Side chains at the interface of a nanobody and an NYN domain

The starting design is a nanobody that lies across two helices and the neighbouring loops of its target, an NYN domain-containing protein from Actinomycetota. Every structure and outcome described here is computed, and none rests on a binding measurement. Residues are numbered sequentially along each chain, not by an antibody scheme.

Target: MASVLVDGENVRRSLWPNIGRDELEQRAGAWGRDRGHDVVVVWEGAETADDVIARRVTELPPPLWVVTSDRELRERVADGVERIVGGGSFARELP

Starting nanobody: EVQLVESGGGLVQPGGSLRLSCTASGMIFRIARMGWYRQAPGNQRELAATINKPGTPFYADSVKGRFTISRDKNTVYLQMNSLKPEDTAVYYCHLIVRTPSGPLKRYWGQGTQVTVSS

Modelled complex:
């Protein structure tokens, strides 16, 4: 059981053809339910997605996973999480 | 640069209690999370309890209701009640800090043995 923070645009761009935001949220949610994980897809808004993810890593209970291929974000949060999954790897697992 | 000093482990009978403590010292910018992981022989290290900056605790299902985590500044405590043989493990203090440049940094204590046996 993990809380899984998904860098939405990073994962969406890892799929060809790109899927919409709603479709990614639906498929990532299904992926989480199938495996007993709590999945949150993070989008850009008033804060960058990177800033939201870095903050949420300090707020949420472990175990924590972050899904992104963005190297700067991975370096920023690596010591705060139990696993980092690449955007492409995650996308290939989506139902 | 950052040091974790753990204490409070030992041998106790089933049903007994122990209180672990861990103090973080050194150059600490901001503590984001402190807690305890445990590792029984032959197993992977697993979370027991953690507490974040606002003071919100989280417990593994296996210890919920029996263990209580608390924090006073740079010291974290784990009160372990109603101990069972399956709680036997090395308990590691765990610290996550935010560095001034932004990245998070993780520190581990050296571990303290807790043994629950008749």
């Amino acid at each position: 059981m993990a809380s899984v923070l998904v860098d939405g645009e990073n994962v969406r761009r890892s799929l060809w053809p790109n899927i919409g935001r709603d479709e990614l949220e639906q498929r990532a949610g299904a992926w989480g339910r199938d495996r007993g994980h709590d999945v949150v897809v993070v989008w850009e808004g008033a804060e960058t997605a990177d800033d939201v993810i870095a903050r949420r890593v300090t707020e949420l209970p472990p175990p924590l996973w972050v899904v992104t291929s963005d190297r700067e974000l991975r370096e920023r949060v690596a010591d705060g999480v139990e696993r980092i999954v690449g955007g492409g790897s995650f996308a290939r697992e989506l139902p | 640069e950052v040091q974790l000093v753990e204490s409070g482990g030992g041998l106790v009978q089933p049903g007994g209690s122990l209180r672990l403590s861990c103090t973080a010292s050194g150059m600490i910018f901001r503590i984001a999370r402190m807690g305890w992981y445990r590792q029984a022989p032959g197993n992977q290290r697993e979370l027991a309890a953690t507490i974040n900056k606002p003071g919100t605790p989280f417990y593994a299902d296996s210890v919920k209701g029996r263990f209580t985590i608390s924090r006073d500044k740079n010291t974290v405590y784990l009160q372990m009640n109603s101990l069972k043989p399956e709680d036997t493990a090395v308990y590691y203090c765990h610290l996550i800090v935010r560095t001034p440049s932004g990245p998070l940094k993780r520190y581990w204590g050296q571990g303290t043995q807790v043994t629950v046996s008749s």

In the binder's CDR1, Ala32 rests on target Thr58, while Arg33 hydrogen-bonds to the backbone of target Val57, Leu60 and Gly80 and lies against target Pro62. From the framework, Leu47 also meets Pro62, and Tyr37 hydrogen-bonds to target Glu82. In CDR2, Asn52 bonds to the backbone of target Glu59, and Phe58 covers target Pro61. CDR3 brings Ile96 to target Gly80, Arg98 near target Arg76, Leu104 onto target Val57 and Thr58, and Arg106 to target Asp79.

Each step makes one or more substitutions in the binder and is compared with the incumbent, the best design up to that point.

The first step, P57L in CDR2, comes out behind in the prediction. Binder Pro57 has no lasting contact with the target, yet the leucine variant cannot be docked with confidence. Replacing proline frees the backbone, which might matter in this design, but the contacts offer no explanation.

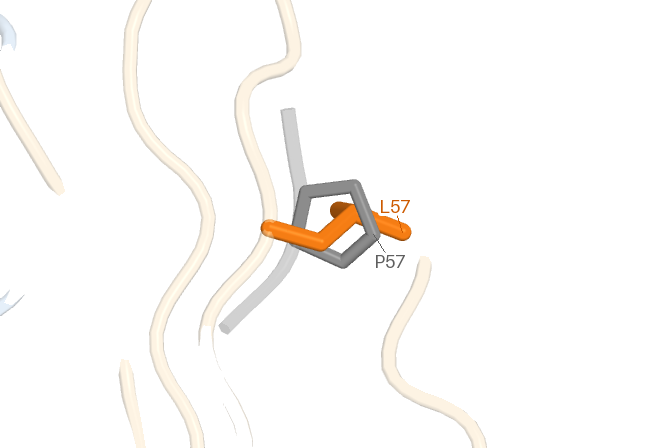
P57L laid onto the earlier pose, with the old side chain gray and the new one orange; target residues, blue in these close-ups, are too distant to be drawn here. The close-ups each come from a single predicted structure, whose polar contacts are dashed; some don't hold up in repeat predictions, and the text doesn't count them.

G102T and L104F, made together in CDR3, give a predicted loss. Binder Gly102 only grazes target Arg76, whereas Leu104 forms a backbone-to-backbone hydrogen bond with it and fits against target Val57 and Thr58. The variant has no reliable placement. Both substitutions add bulk, and either could disturb the fit of the loop.

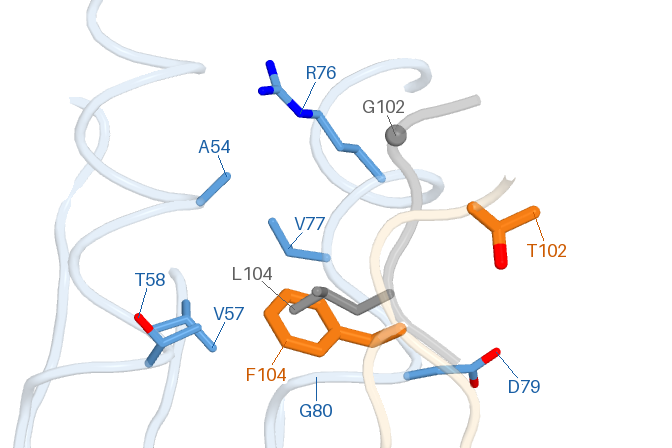
G102T and L104F with target Val57, Thr58, Arg76 and Asp79 among the surrounding residues.

R33M is predicted to be damaging. The guanidinium group of binder Arg33 is well suited to donating hydrogen bonds to backbone carbonyls, here at target Val57, Leu60 and Gly80. Methionine is long and flexible too, but cannot donate them, which plausibly explains why the pose becomes uncertain.

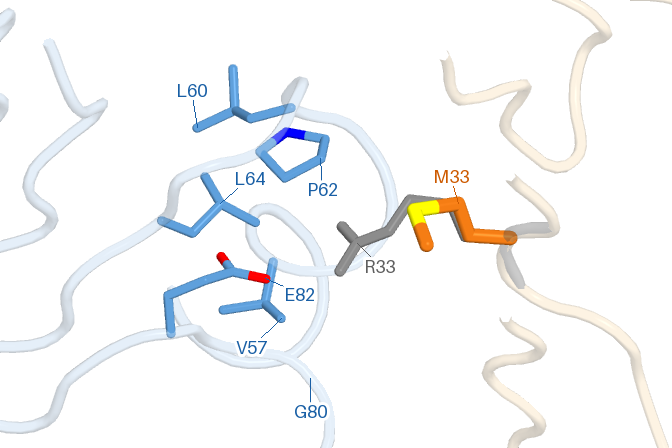
R33M laid onto the earlier pose, near target Val57, Leu60, Pro62 and Gly80.

With F58H, the design falls behind in the prediction. Binder Phe58 lays a nonpolar face on the ring of target Pro61. Histidine keeps a flat ring but is more polar, and no dependable pose emerges. A reasonable inference is that this contact prefers a hydrophobic partner.

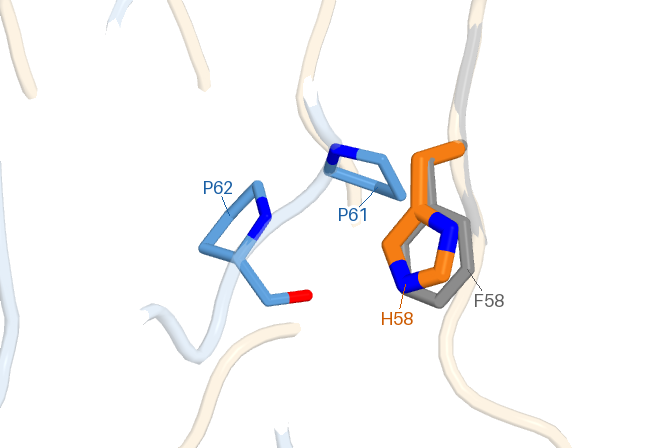
F58H laid onto the earlier pose, beside target Pro61 and Pro62.

The CDR1 pair A32Y and R33K brings a predicted loss, and the variant's position on the target is unresolved. Tyrosine may be too large for the spot where binder Ala32 meets target Thr58. Lysine keeps the charge of binder Arg33 but lacks its broad array of hydrogen-bond donors. Either substitution could be responsible.

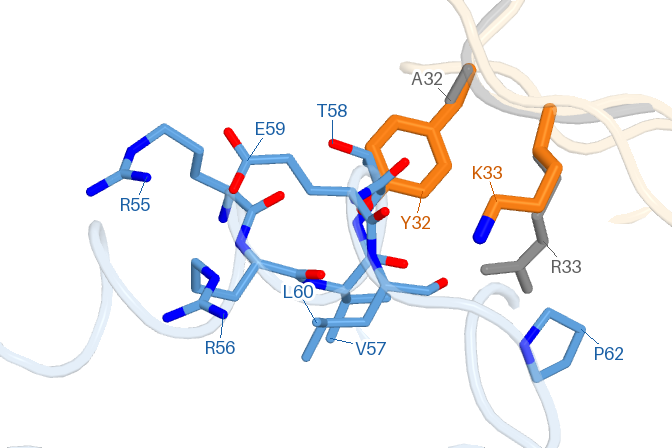
A32Y and R33K laid onto the earlier pose, facing the target stretch from Arg55 to Leu60, and Pro62.

Combining I96L with L104R is predicted to be damaging. Binder Ile96 sits on target Gly80, and leucine branches differently. Arginine at binder position 104 would bring a positive charge to target Val57 and Thr58, close to target Arg76. That looks unfavorable, although the paired substitutions and an untrustworthy pose leave the cause open.

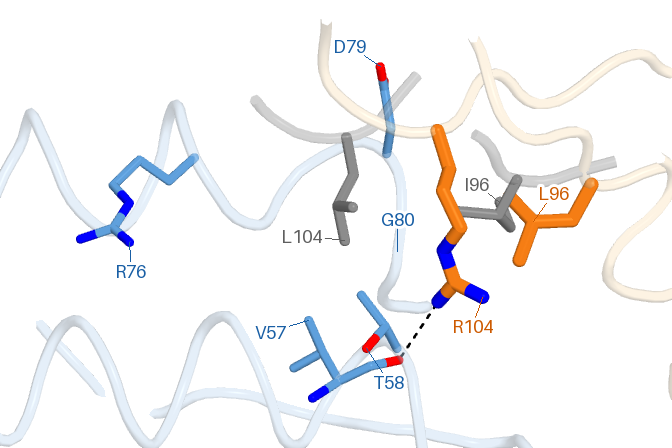
I96L and L104R with target Val57, Thr58, Arg76, Asp79 and Gly80.

R98M in CDR3 yields a large predicted gain. Binder Arg98 holds its positive charge close to that of target Arg76, while the neutral methionine makes no steady contact with the target. The benefit therefore probably comes from relieving repulsion: a substitution can help without adding any contact. The Met98 design becomes the incumbent.

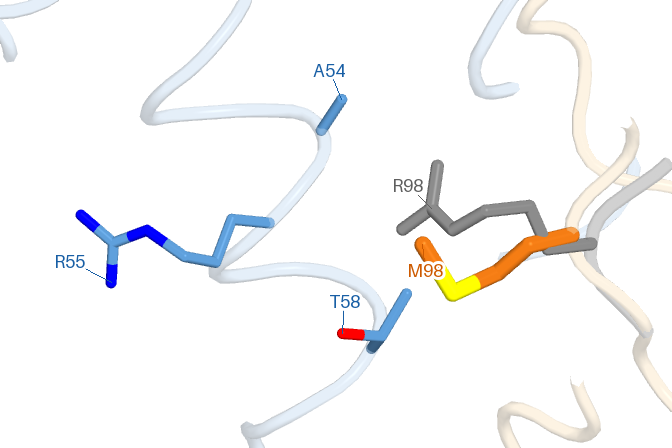
R98M with target Ala54, Arg55 and Thr58.

R106K comes out far behind this incumbent in the prediction. Binder Arg106 lies along target Asp79 and hydrogen-bonds to it, using both its own backbone and its side chain. Lysine preserves the charge with a shorter reach and fewer donors, and the variant finds no convincing pose. In this setting, charge alone appears insufficient.

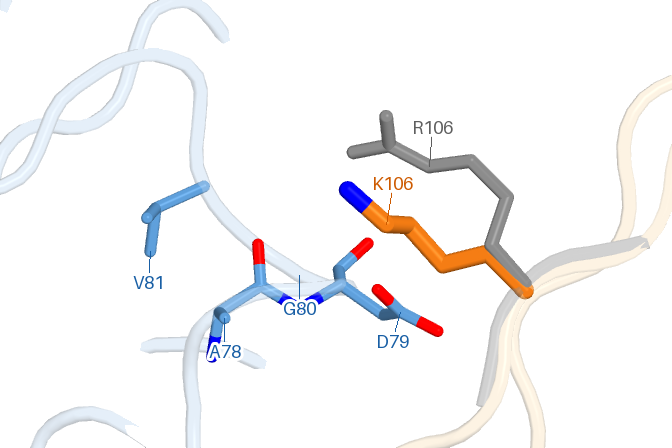
R106K laid onto the earlier pose, beside target residues Ala78 to Val81.

N52D with R106L produces a large predicted loss, and the complex can no longer be modelled with confidence. Binder Asn52 bonds to the backbone of target Glu59; aspartate would lose the amide donor and put a negative charge near an acidic residue. Leucine at binder position 106 removes the positive, hydrogen-bonding side chain beside target Asp79. Both are plausible liabilities.

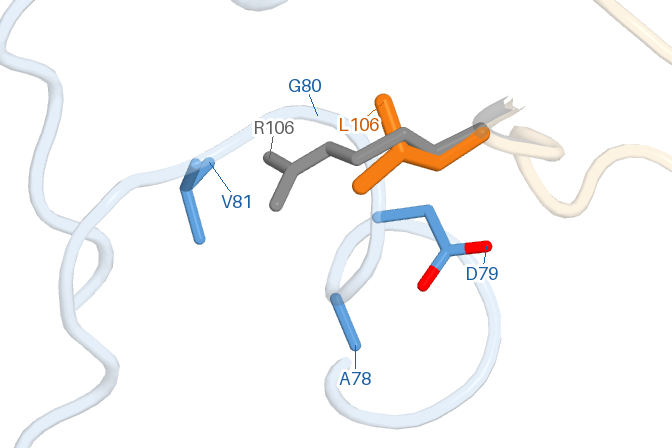
R106L laid onto the earlier pose, with target Ala78, Asp79, Gly80 and Val81.

V97I is predicted to be severely damaging. Binder Val97 has no persistent contact with the target, and isoleucine is just one carbon larger, yet the pose becomes doubtful. An effect on the shape of CDR3 is conceivable, but the contacts do not account for the result.

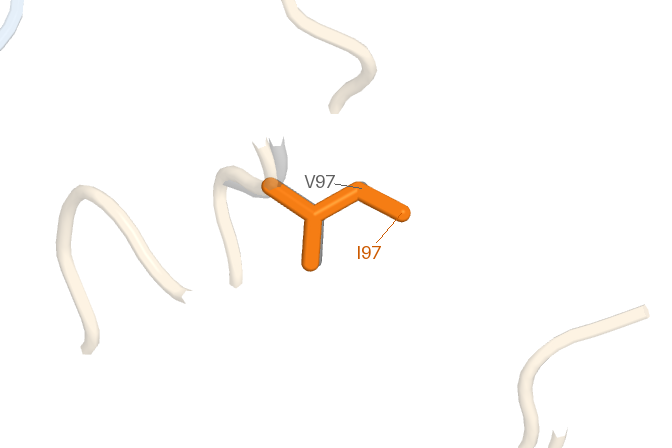
V97I laid onto the earlier pose, with no target residue near enough to draw.

Together, K105N and R106N leave the design far behind in the prediction, without a secure placement. Binder Lys105 brushes target Asp79, and Arg106 engages it closely. Asparagines can hydrogen-bond, but they are short and neutral, so the loop may lose both reach and attraction toward this acidic residue.

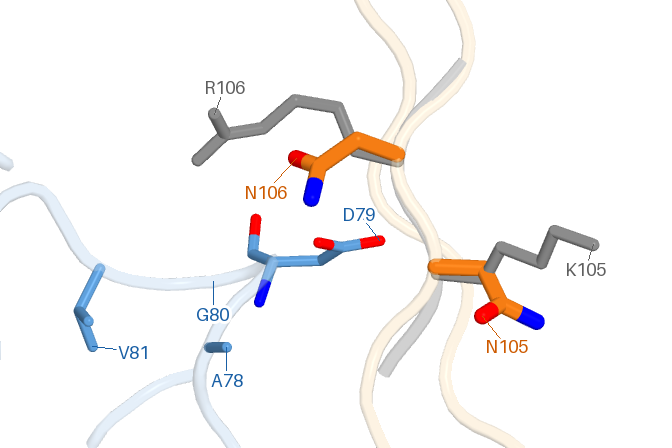
K105N and R106N laid onto the earlier pose, next to target Asp79 and its neighbours.

I96D also gives a large predicted loss. In the incumbent, binder Ile96 touches target Asp79 and Gly80 only lightly, and the aspartate variant has no well-defined pose. A carboxylate here would probably be repelled by Asp79 and partly cut off from water. Even a marginal contact can restrict which chemistry fits.

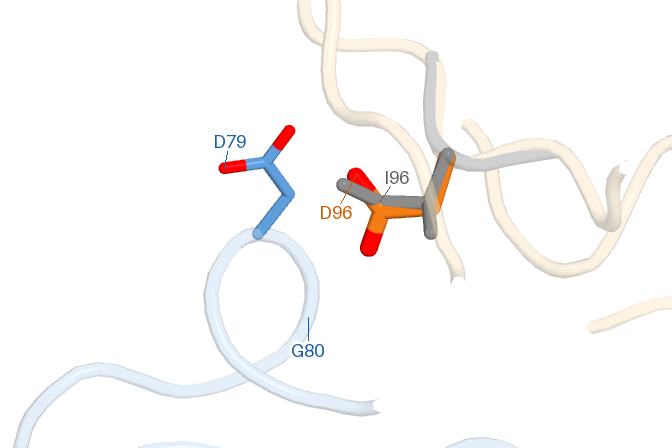
I96D with target Asp79 and Gly80.

The double substitution L104Y and R106Y is predicted to be very damaging. It places broad rings where binder Leu104 fits against target Val57 and Thr58 and where Arg106 meets target Asp79, and no credible pose remains. Crowding or lost charge could be the cause. Phenylalanine, arginine and tyrosine at binder position 104 have all accompanied losses, though never as single substitutions.

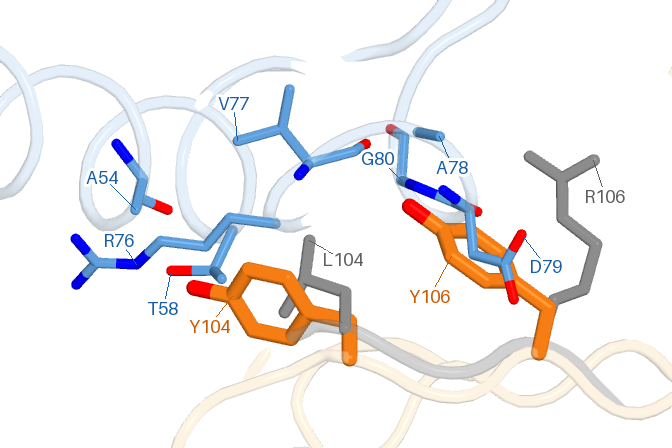
L104Y and R106Y laid onto the earlier pose, near target Thr58, Arg76 and Asp79.

F58I is predicted to be tolerated, coming out about level with the incumbent. Binder Ile58 covers target Pro61 just as phenylalanine does. Set beside the histidine result, this suggests that nonpolar character matters more here than an aromatic ring. With no clear gain, Phe58 stays.

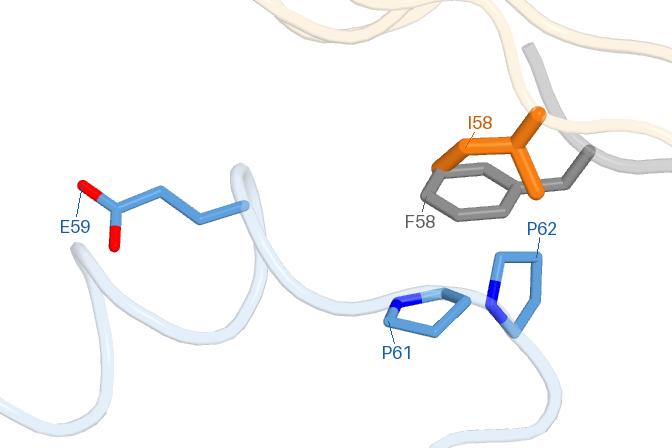
F58I with target Glu59, Pro61 and Pro62.

A32V and P54L together come out ahead in the prediction. Binder Val32 keeps the contact with target Thr58 and offers it more nonpolar surface, while Leu54, like the proline before it, has no stable target contact. Elsewhere, binder Lys53 gains a hydrogen bond to target Thr58, and binder Phe58 reaches target Pro62. CDR2 may have settled closer, but the credit cannot be divided. Both substitutions are carried forward.

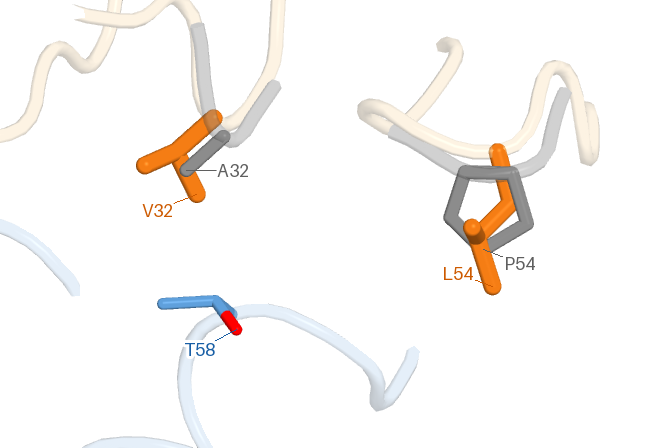
A32V and P54L with target Thr58.

K53F in CDR2 is predicted to be advantageous. The lysine's hydrogen bond to target Thr58 gives way to a phenyl ring lying against target Thr58 and Glu59, and binder Phe58 adds a contact with target Leu60. Threonine's methyl group and glutamate's carbon chain both offer nonpolar surface, and covering it seems to be worth more than the lost bond. Phe53 joins the incumbent.

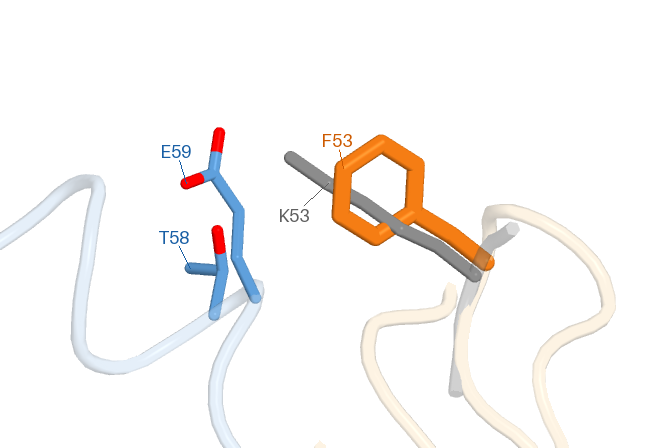
K53F with target Thr58 and Glu59.

P57L and R106K, now applied together, give a predicted gain. Binder Leu57 just reaches target Pro61, where proline made no steady contact. Binder Lys106 still rests on target Asp79 and bonds to it through its own backbone, but loses the arginine's side-chain hydrogen bond and the salt bridge present in the incumbent. Elsewhere, binder Arg33 gains contact with target Pro62, Leu54 with target Glu59, and Thr56 with target Pro61. In exchange, Arg33 loses its bond to target Val57, Phe53 leaves target Glu59, and Phe58 leaves target Leu60.

Each of these substitutions came out behind alone in an earlier design. Their effects evidently depend on context, whether on each other or on the substitutions adopted since, and the contacts do not settle which. Both are kept.

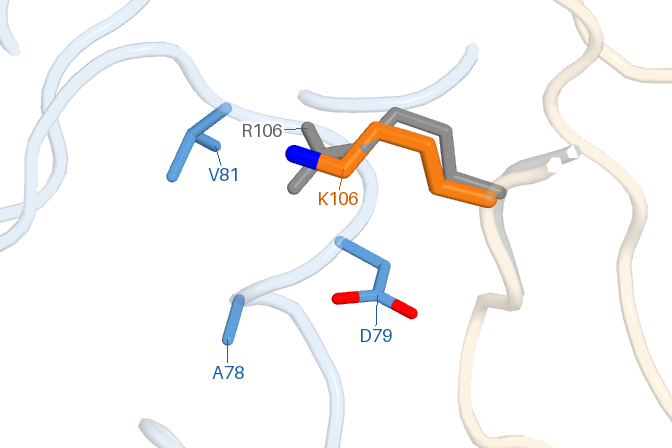
R106K with target Ala78, Asp79 and Val81.

This last incumbent is the best design overall. It carries A32V, K53F, P54L, P57L, R98M and R106K, has a confidently modelled interface, and comes out far ahead of the start in the prediction.

Final nanobody: EVQLVESGGGLVQPGGSLRLSCTASGMIFRIVRMGWYRQAPGNQRELAATINFLGTLFYADSVKGRFTISRDKNTVYLQMNSLKPEDTAVYYCHLIVMTPSGPLKKYWGQGTQVTVSS

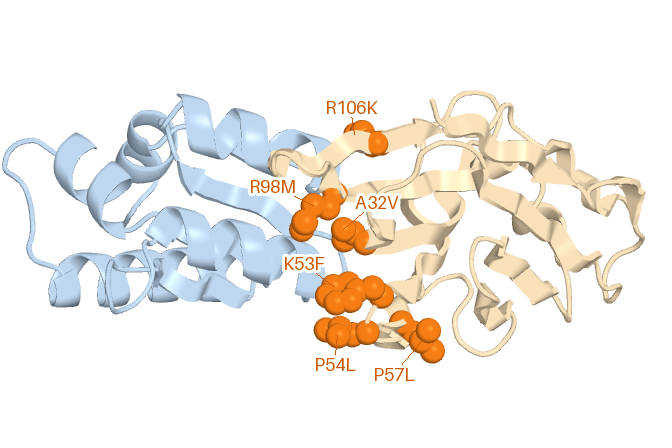
The final complex, with the target pale blue, the binder pale orange and the side chains that differ from the start as orange spheres.

For this target, the predictions favor nonpolar cover over the stretch from Thr58 to Pro63. Binder Val32, Phe53 and Leu104 gather around target Thr58, and Leu54 meets target Glu59. Binder Leu47, Thr50, Thr56 and Phe58 lie on the target's prolines, with isoleucine a tolerated alternative at binder position 58.

The favored design also keeps its polar anchors: binder Arg33 to the backbone of target Gly80, Asn52 to the backbone of target Glu59, Tyr37 to target Glu82, and the backbone of Leu104 to that of target Arg76. Near target Asp79 and Gly80, the predictions favor isoleucine at binder position 96 and a long, positive side chain at 106, with the choice of arginine or lysine depending on the rest of the design.

Above all, the predictions disfavor positive charge close to target Arg76, as at binder position 98, and an acidic side chain beside target Asp79. They also argue against a more polar ring on target Pro61, against replacing binder Arg33 or enlarging Val97, and, more tentatively, against large aromatic side chains at binder positions 32 and 104.